The target is a DUF4404 family protein: MQEPSSKGEEPDPQVAKDIEELARRLREAEHLEPEVREEAADLLGDLTQALHPPEPHTEELAESTAQLVRAVSDQHEPGLIEAAKERLEEVVIKAETKAPVATDIVLRLIDVLAGIGI

The starting binder was a nanobody, with each chain numbered sequentially as shown: QVQLVESGGGSVQAGGSLRLSCAASGSGSRPNLMGWYRQAPGKQRELVAAIFKNKTTGYADFVKGRFTISRDNAKNTVYLQMNSLKPEDTAVYYCKAHQFRSRRGSRLFSYWGQGTQVTVSS

Structure prediction before any mutation:
């Protein structure tokens, strides 16, 4: 019997809204190649769909993904981008068996960004 | 297509060591995340350890401290050094790799090796 009073059956709608806002901003990030920003934005949309129903680590995946994408789209220093990437990678390894759909989407995003040197 | 070839399994006494290797090969092979999973009889396949191309690592709670994952990016090969082995480590160990995109789009491929048996006797 599941007893925690957490919101396990109802995902936090603010997380999805934040990801959708980032996807919109990413499509406008003219310092990125059009194919990269469009594909990354599409993957963010897929991630918002994978938040329902919530699974262990899915919210942490979404938040860490948002941090990396924001750092890239806002052109933060390379060291800050690398730190955000490493944090996301740690969450991916932790989440892989518990939230496989969300993890797959995030791995695809990591691969897209790796294609442009991130 | 990526092909994964595991090696290094075998039988050891409790307290012993083994080193597993997994080489990824194939046209265009550039795996970003590689890792080891294991499956004991009657149990689900479970993560042991994984490592990204940039060397970020993660371990399952039950193996941290006894096992060390590493990789040689030039050879697309991942290693699992297993020390202080216990009988409960007995399992088939599988290598898994997540491939870089082979084409544009949202497709991601993951590949499994055939598995290598590790047997730890008391």
């Amino acid at each position: 019997m599941q007893e925690p009073s957490s919101k396990g059956e109802e995902p936090d709608p603010q997380v999805a809204k934040d990801i959708e806002e980032l996807a919109r901003r990413l499509r406008e990030a003219e310092h990125l190649e059009p194919e990269v920003r469009e594909e990354a934005a599409d993957l963010l949309g897929d991630l918002t769909q994978a938040l329902h129903p919530p699974e262990p680590h899915t919210e942490e995946l979404a938040e860490s993904t948002a941090q990396l994408v924001r750092a890239v789209s806002d052109q933060h220093e390379p060291g800050l981008i690398e730190a955000a990437k490493e944090r996301l990678e740690e969450v991916v390894i932790k989440a892989e068996t518990k939230a496989p759909v969300a993890t797959d989407i995030v791995l695809r995003l990591i691969d897209v960004l790796a294609g442009i040197g991130i | 297509q990526v092909q994964l070839v595991e090696s290094g399994g075998g039988s050891v006494q409790a307290g012993g060591s083994l080193r597993l290797s997994c080489a990824a090969s194939g046209s265009g092979s550039r795996p970003n995340l590689m890792g080891w999973y294991r499956q004991a009889p009657g149990k689900q396949r479970e993560l042991v350890a994984a490592i990204f191309k940039n060397k970020t690592t993660g371990y399952a709670d039950f193996v941290k401290g006894r096992f060390t994952i590493s990789r040689d990016n030039a050879k697309n090969t991942v290693y699992l050094q297993m020390n202080s082995l216990k009988p409960e480590d007995t399992a088939v160990y599988y290598c898994k790799a997540h491939q870089f995109r082979s084409r544009r789009g949202s497709r991601l491929f993951s590949y499994w090796g055939q598995g290598t048996q590790v047997t730890v006797s008391s």

Every structure and outcome here is a computational prediction, unconfirmed by experiment.

## F52L and L108R

The binder's F52, in CDR2, nestled against target residues E89, V92, I93, L107 and I110, while its L108, in CDR3, lay against the target's D104, L107 and R108. Under F52L and L108R, the predicted interface became far weaker than in the starting design, the incumbent. No reliable pose emerged, so contacts could not explain the loss.

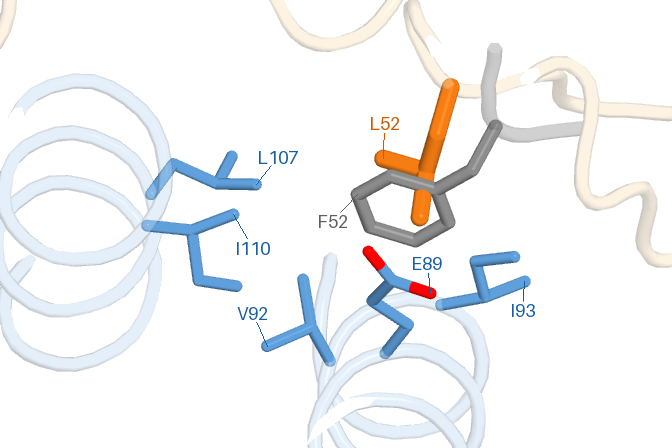
F52L beside target E89, V92, I93, L107 and I110, with the old side chain gray, the new one orange and the target blue. Here and below, any dashes link polar atoms that lie close in one sampled model; the description keeps to bonds found in a majority of the models.

## F52L and R107E

F52L was next paired with a charge reversal at binder R107, which only grazed target R108. The predicted consequence was greatly weakened binding. The pose shifted, and L52 kept target E89 and I93 but lost V92, L107 and I110. Leucine was probably too small to cover this hydrophobic patch.

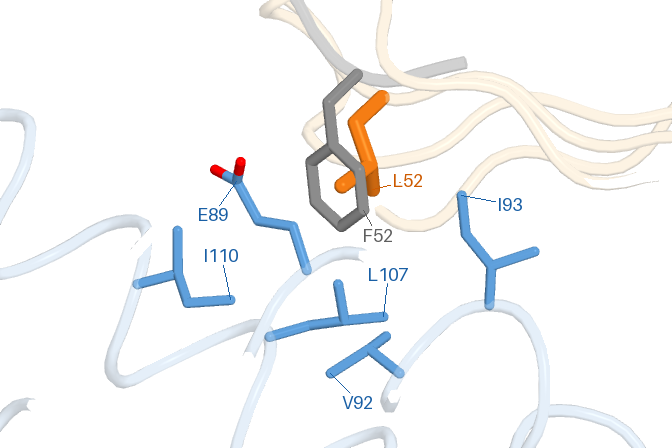
F52L with target E89, V92, I93, L107 and I110.

## F52L and S106T

Here F52L accompanied a mutation at binder S106, whose backbone hydrogen-bonded to target R108. In summary, the prediction was a large setback, with no dependable pose. F52L was the likely common cause across these three variants, although it was never tested alone.

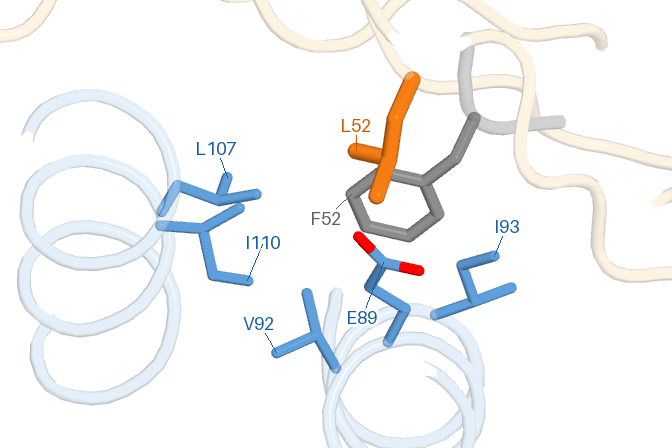
F52L near target E89, V92, I93, L107 and I110.

## G105N and R107K

In CDR3, G105 brushed target E39 and R107 brushed target R108. In the G105N and R107K variant, modelled binding was about as strong as in the incumbent, which stayed. N105 found no steady partner and K107 still skimmed R108, suggesting that little was at stake.

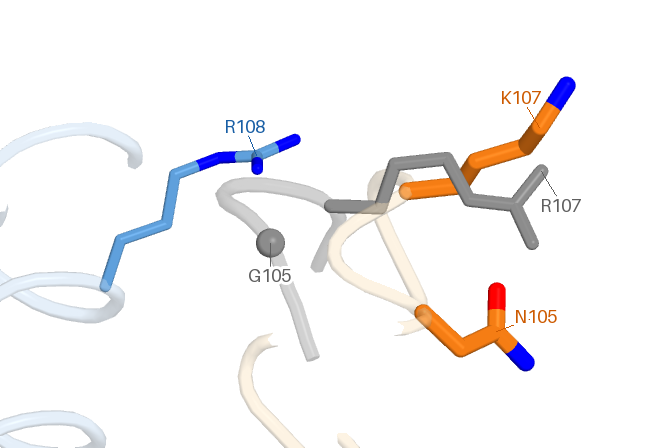
G105N and R107K near target R108, with the old binder laid onto the new pose.

## F100Y and R101N

Also in CDR3, F100 rested on target D111, while R101 had no stable contact. F100Y with R101N: essentially no change in predicted binding, and neither was kept. Y100 added packing against target L107 and R108 and a hydrogen bond to the L107 backbone, while N101 stayed unengaged. Extra contacts alone did not bring a gain.

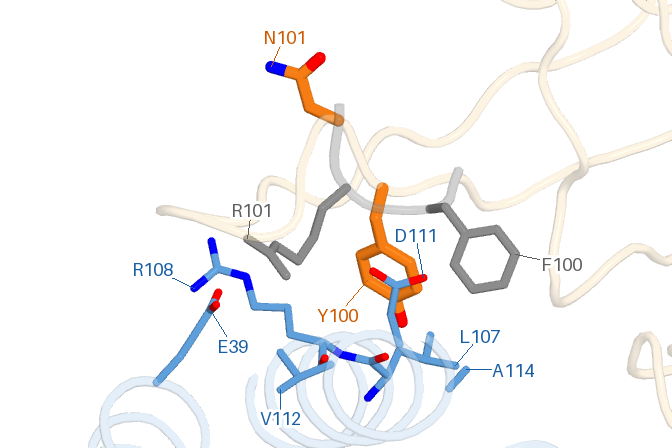
F100Y and R101N near target L107, R108 and D111.

## N32L and N54S

N32 in CDR1 hydrogen-bonded to target D111, and N54 in CDR2 to target E82 and E89. The N32L and N54S variant was a stronger predicted binder than the incumbent and replaced it. L32 leaned on target L107, S54 kept a bond to E89, and binder L33 gained contact with target I93. Better hydrophobic packing may have outweighed the lost hydrogen bonds, though neither mutation can be credited alone.

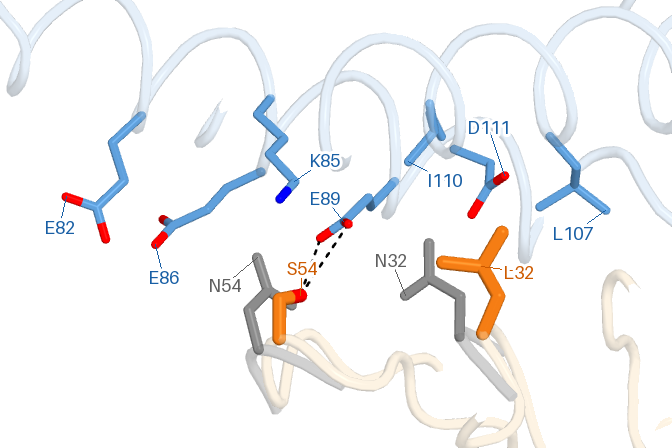
N32L and N54S near target E82, E89, L107 and D111.

## F52W and H98N

Binder F52 still covered its hydrophobic patch, and H98 in CDR3 hydrogen-bonded to target E96 and touched L107. Under F52W and H98N, the computed interface became far weaker. W52 kept the phenylalanine's partners and added a bond to the target's E89 backbone, but N98 hardly reached E96 or L107, and binder L33 lost target I93. Losing the histidine, accommodating a larger ring, or both could be responsible.

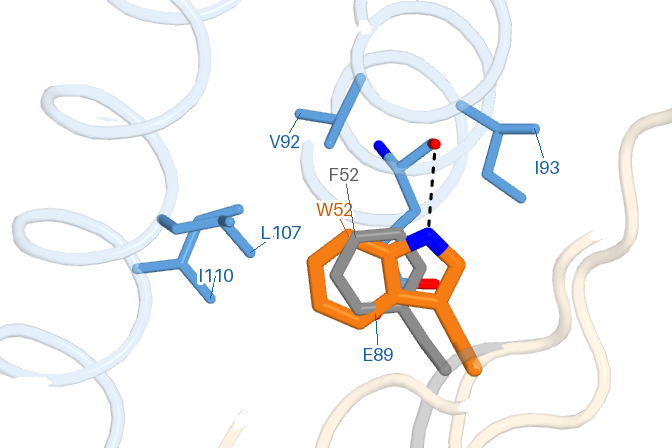
F52W with target E89, V92, I93, L107 and I110.

## F100P and R104P

In the incumbent's CDR3, F100 lay across target L107, R108 and D111, while R104 had no lasting contact. The predicted consequence of the two prolines was strengthened binding, and both were carried forward.

P100 only grazed target D111, and P104 target E39. However, binder R101 now formed a salt bridge with E39, packed against target R108 and made a backbone hydrogen bond with D111. Proline restricts the backbone, so the pair may have helped by shaping the loop.

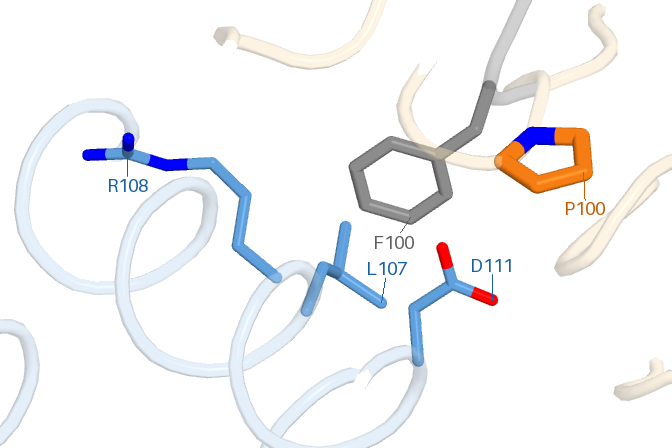
F100P near target L107, R108 and D111.

## L33P and T57E

L33 in CDR1 sat against target I93, and T57 in CDR2 skimmed target E90 and I93. L33P with T57E amounted to a large predicted setback, leaving no trustworthy pose to inspect. Proline may have distorted CDR1, or the new glutamate may have been repelled by E90.

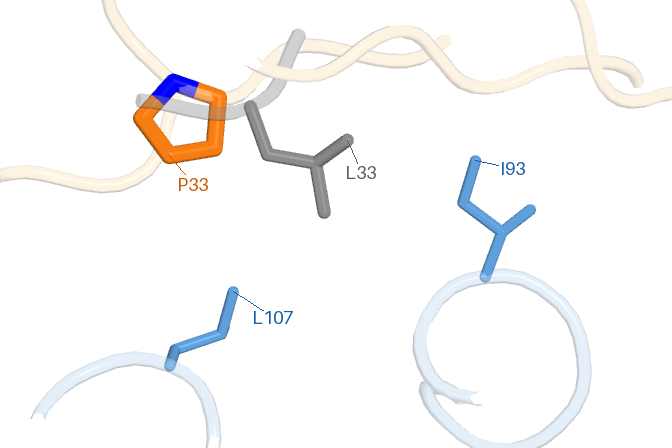
L33P near target I93 and L107, with the variant laid onto the earlier pose.

## G58N and G105L

G58 in CDR2 lightly touched target I93, while G105 in CDR3 made backbone hydrogen bonds to target E39 and R108. In the G58N and G105L variant, predicted binding was far weaker than in the incumbent. The pose moved, N58 merely brushed target E90 and L105 target V112, and binder R101 lost the contacts it had gained. The added side chains perhaps did not fit the earlier arrangement.

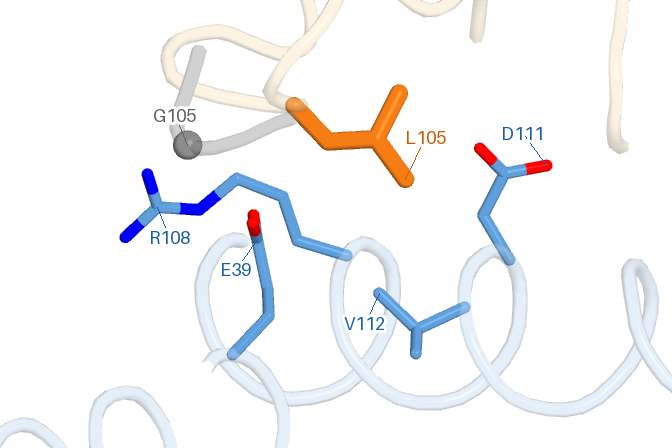
G105L near target E39, R108, D111 and V112.

## L32N and S54A

Binder L32 now only skimmed target L107, I110 and D111, while S54 hydrogen-bonded to target E89. L32N with S54A: a much worse binder, by prediction. N32 recovered its bond to D111, but alanine lacked the hydroxyl to bond with E89, and CDR3 lost polar contacts with target D111 and R108. The cost may have been spread across the loops.

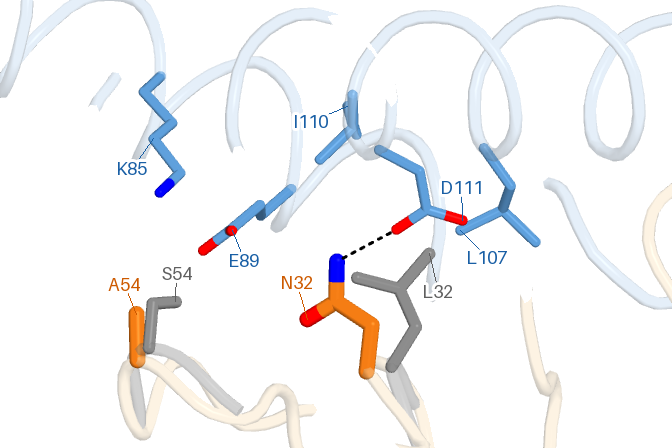
L32N and S54A near target E89, L107, I110 and D111.

## P100Y and R101K

Binder P100 grazed target D111, while R101 formed salt bridges with target E39 and D111 and lay against R108, D111 and V112. The P100Y and R101K variant was a weaker predicted binder than the incumbent. Y100 rested on target R108, but K101 held no steady contact, and binder G105 lost its bond to E39. Keeping the positive charge was not enough, possibly because the loop's shape depended on the proline.

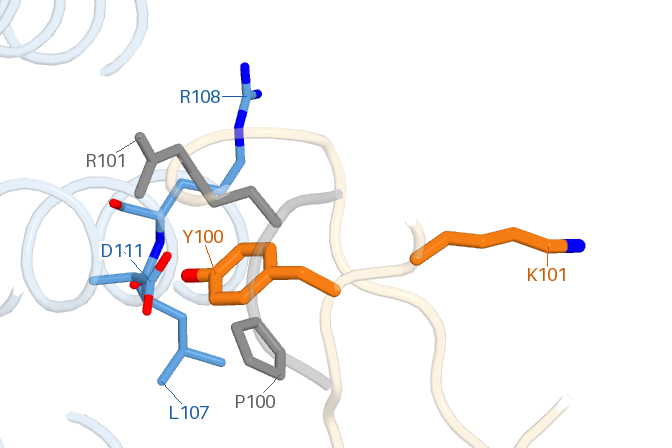
P100Y and R101K near target L107, R108 and D111, with the old binder laid onto the new pose.

## L32S and K96D

Binder L32 touched the target only lightly, whereas K96 in CDR3 formed a salt bridge with target E96. Under L32S and K96D, the modelled interface became far weaker. Neither new residue held a contact, the pose shifted, and binder H98 also lost its bond to E96. Replacing an attractive charge pair with two acids was the likeliest cause.

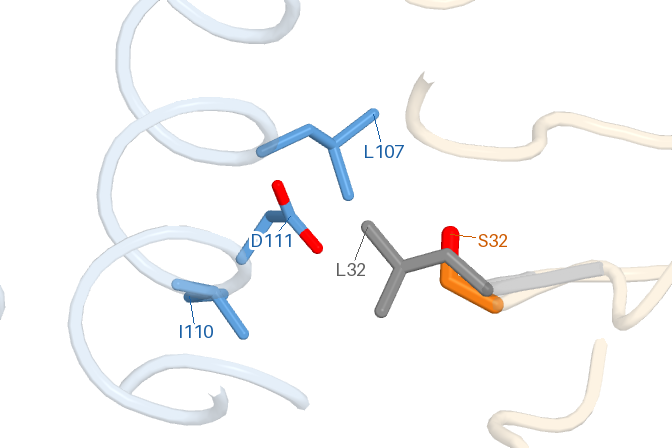
L32S near target L107, I110 and D111.

## T56N and L108W

T56 in CDR2 hydrogen-bonded to target E89 and packed against E89 and E90. Binder L108 lay on target L107 and R108, with a backbone bond to D104. The computed consequence of T56N and L108W was greatly weakened binding. N56 bonded to E89 and the target's E86 backbone, but W108 made no stable contact, and binder F52 lost target I110. Tryptophan may have been too bulky for the leucine's place.

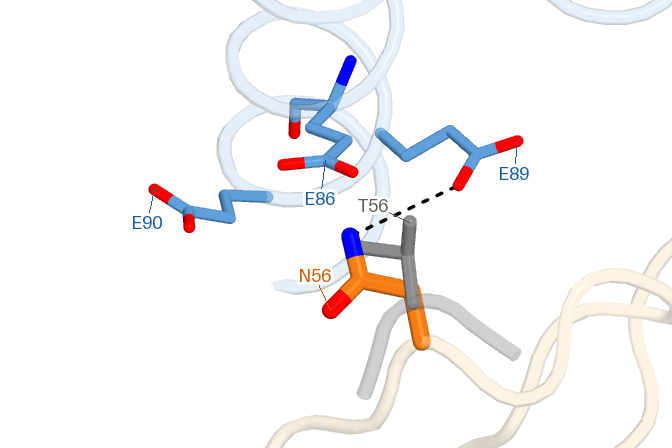
T56N near target E86, E89 and E90.

## L33D and T56Y

Binder L33 covered target I93, and binder T56 sat against target E89 and E90. In sum, L33D with T56Y was a large predicted setback. No convincing pose was available to explain it, but aspartate suits a hydrophobic contact poorly, and tyrosine may have crowded the glutamates.

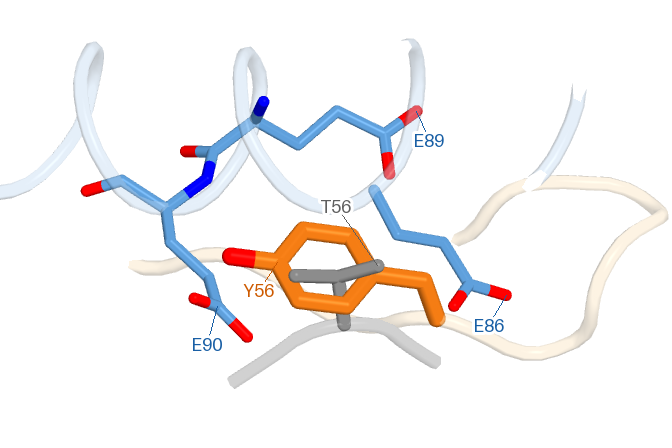
T56Y near target E86, E89 and E90.

## R101H and S106E

Binder R101 bridged target E39 and D111, while S106 by now only brushed target R108. In the R101H and S106E variant, predicted binding was about as strong as in the incumbent, which was retained. H101 had no steady contact, E106 still brushed R108, and binder P100 settled onto D111. The contacts did not explain this tolerance, which suggests that the arginine's salt bridges were dispensable.

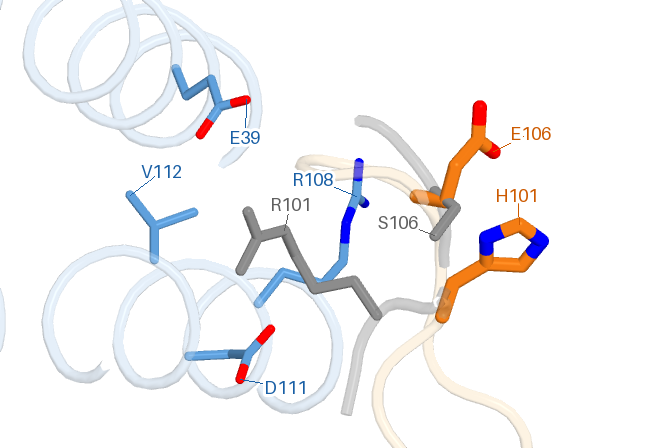
R101H and S106E near target E39, R108, D111 and V112.

## What this target wants

The best design carried N32L, N54S, F100P and R104P, and was predicted to bind far better than the start, with a confidently modelled interface: QVQLVESGGGSVQAGGSLRLSCAASGSGSRPLLMGWYRQAPGKQRELVAAIFKSKTTGYADFVKGRFTISRDNAKNTVYLQMNSLKPEDTAVYYCKAHQPRSRPGSRLFSYWGQGTQVTVSS

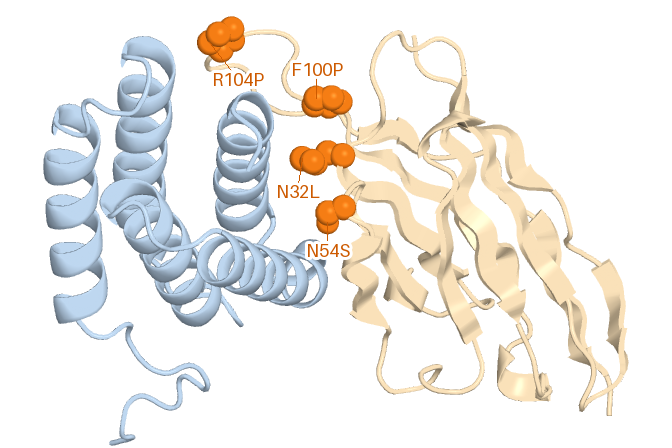
The final complex, with the target pale blue, the binder pale orange and the mutated side chains as orange spheres.

The predictions favor hydrophobic coverage of the target's helices: binder F52 across V92, I93, L107 and I110, binder L33 and A50 on I93, and binder L108 against L107 and R108. The surrounding acids suit hydrogen-bond donors and positive charge, with binder Y37, K96 and H98 meeting target E96, and the small hydroxyl side chains of S54 and T56 meeting target E89.

They also favor leucine at binder position 32 together with S54, and the proline pair at 100 and 104. With those prolines, binder R101 and G105 engaged the target around E39, R108 and D111, although the arginine appeared replaceable.

The mutations to avoid, each seen only in a pair, are those that resize binder F52, shorten H98, put an acid at 33 or 96 or proline at 33, remove the hydroxyl at 54, or add bulk at 56, 58 or 108, or at 105 in the proline-containing loop.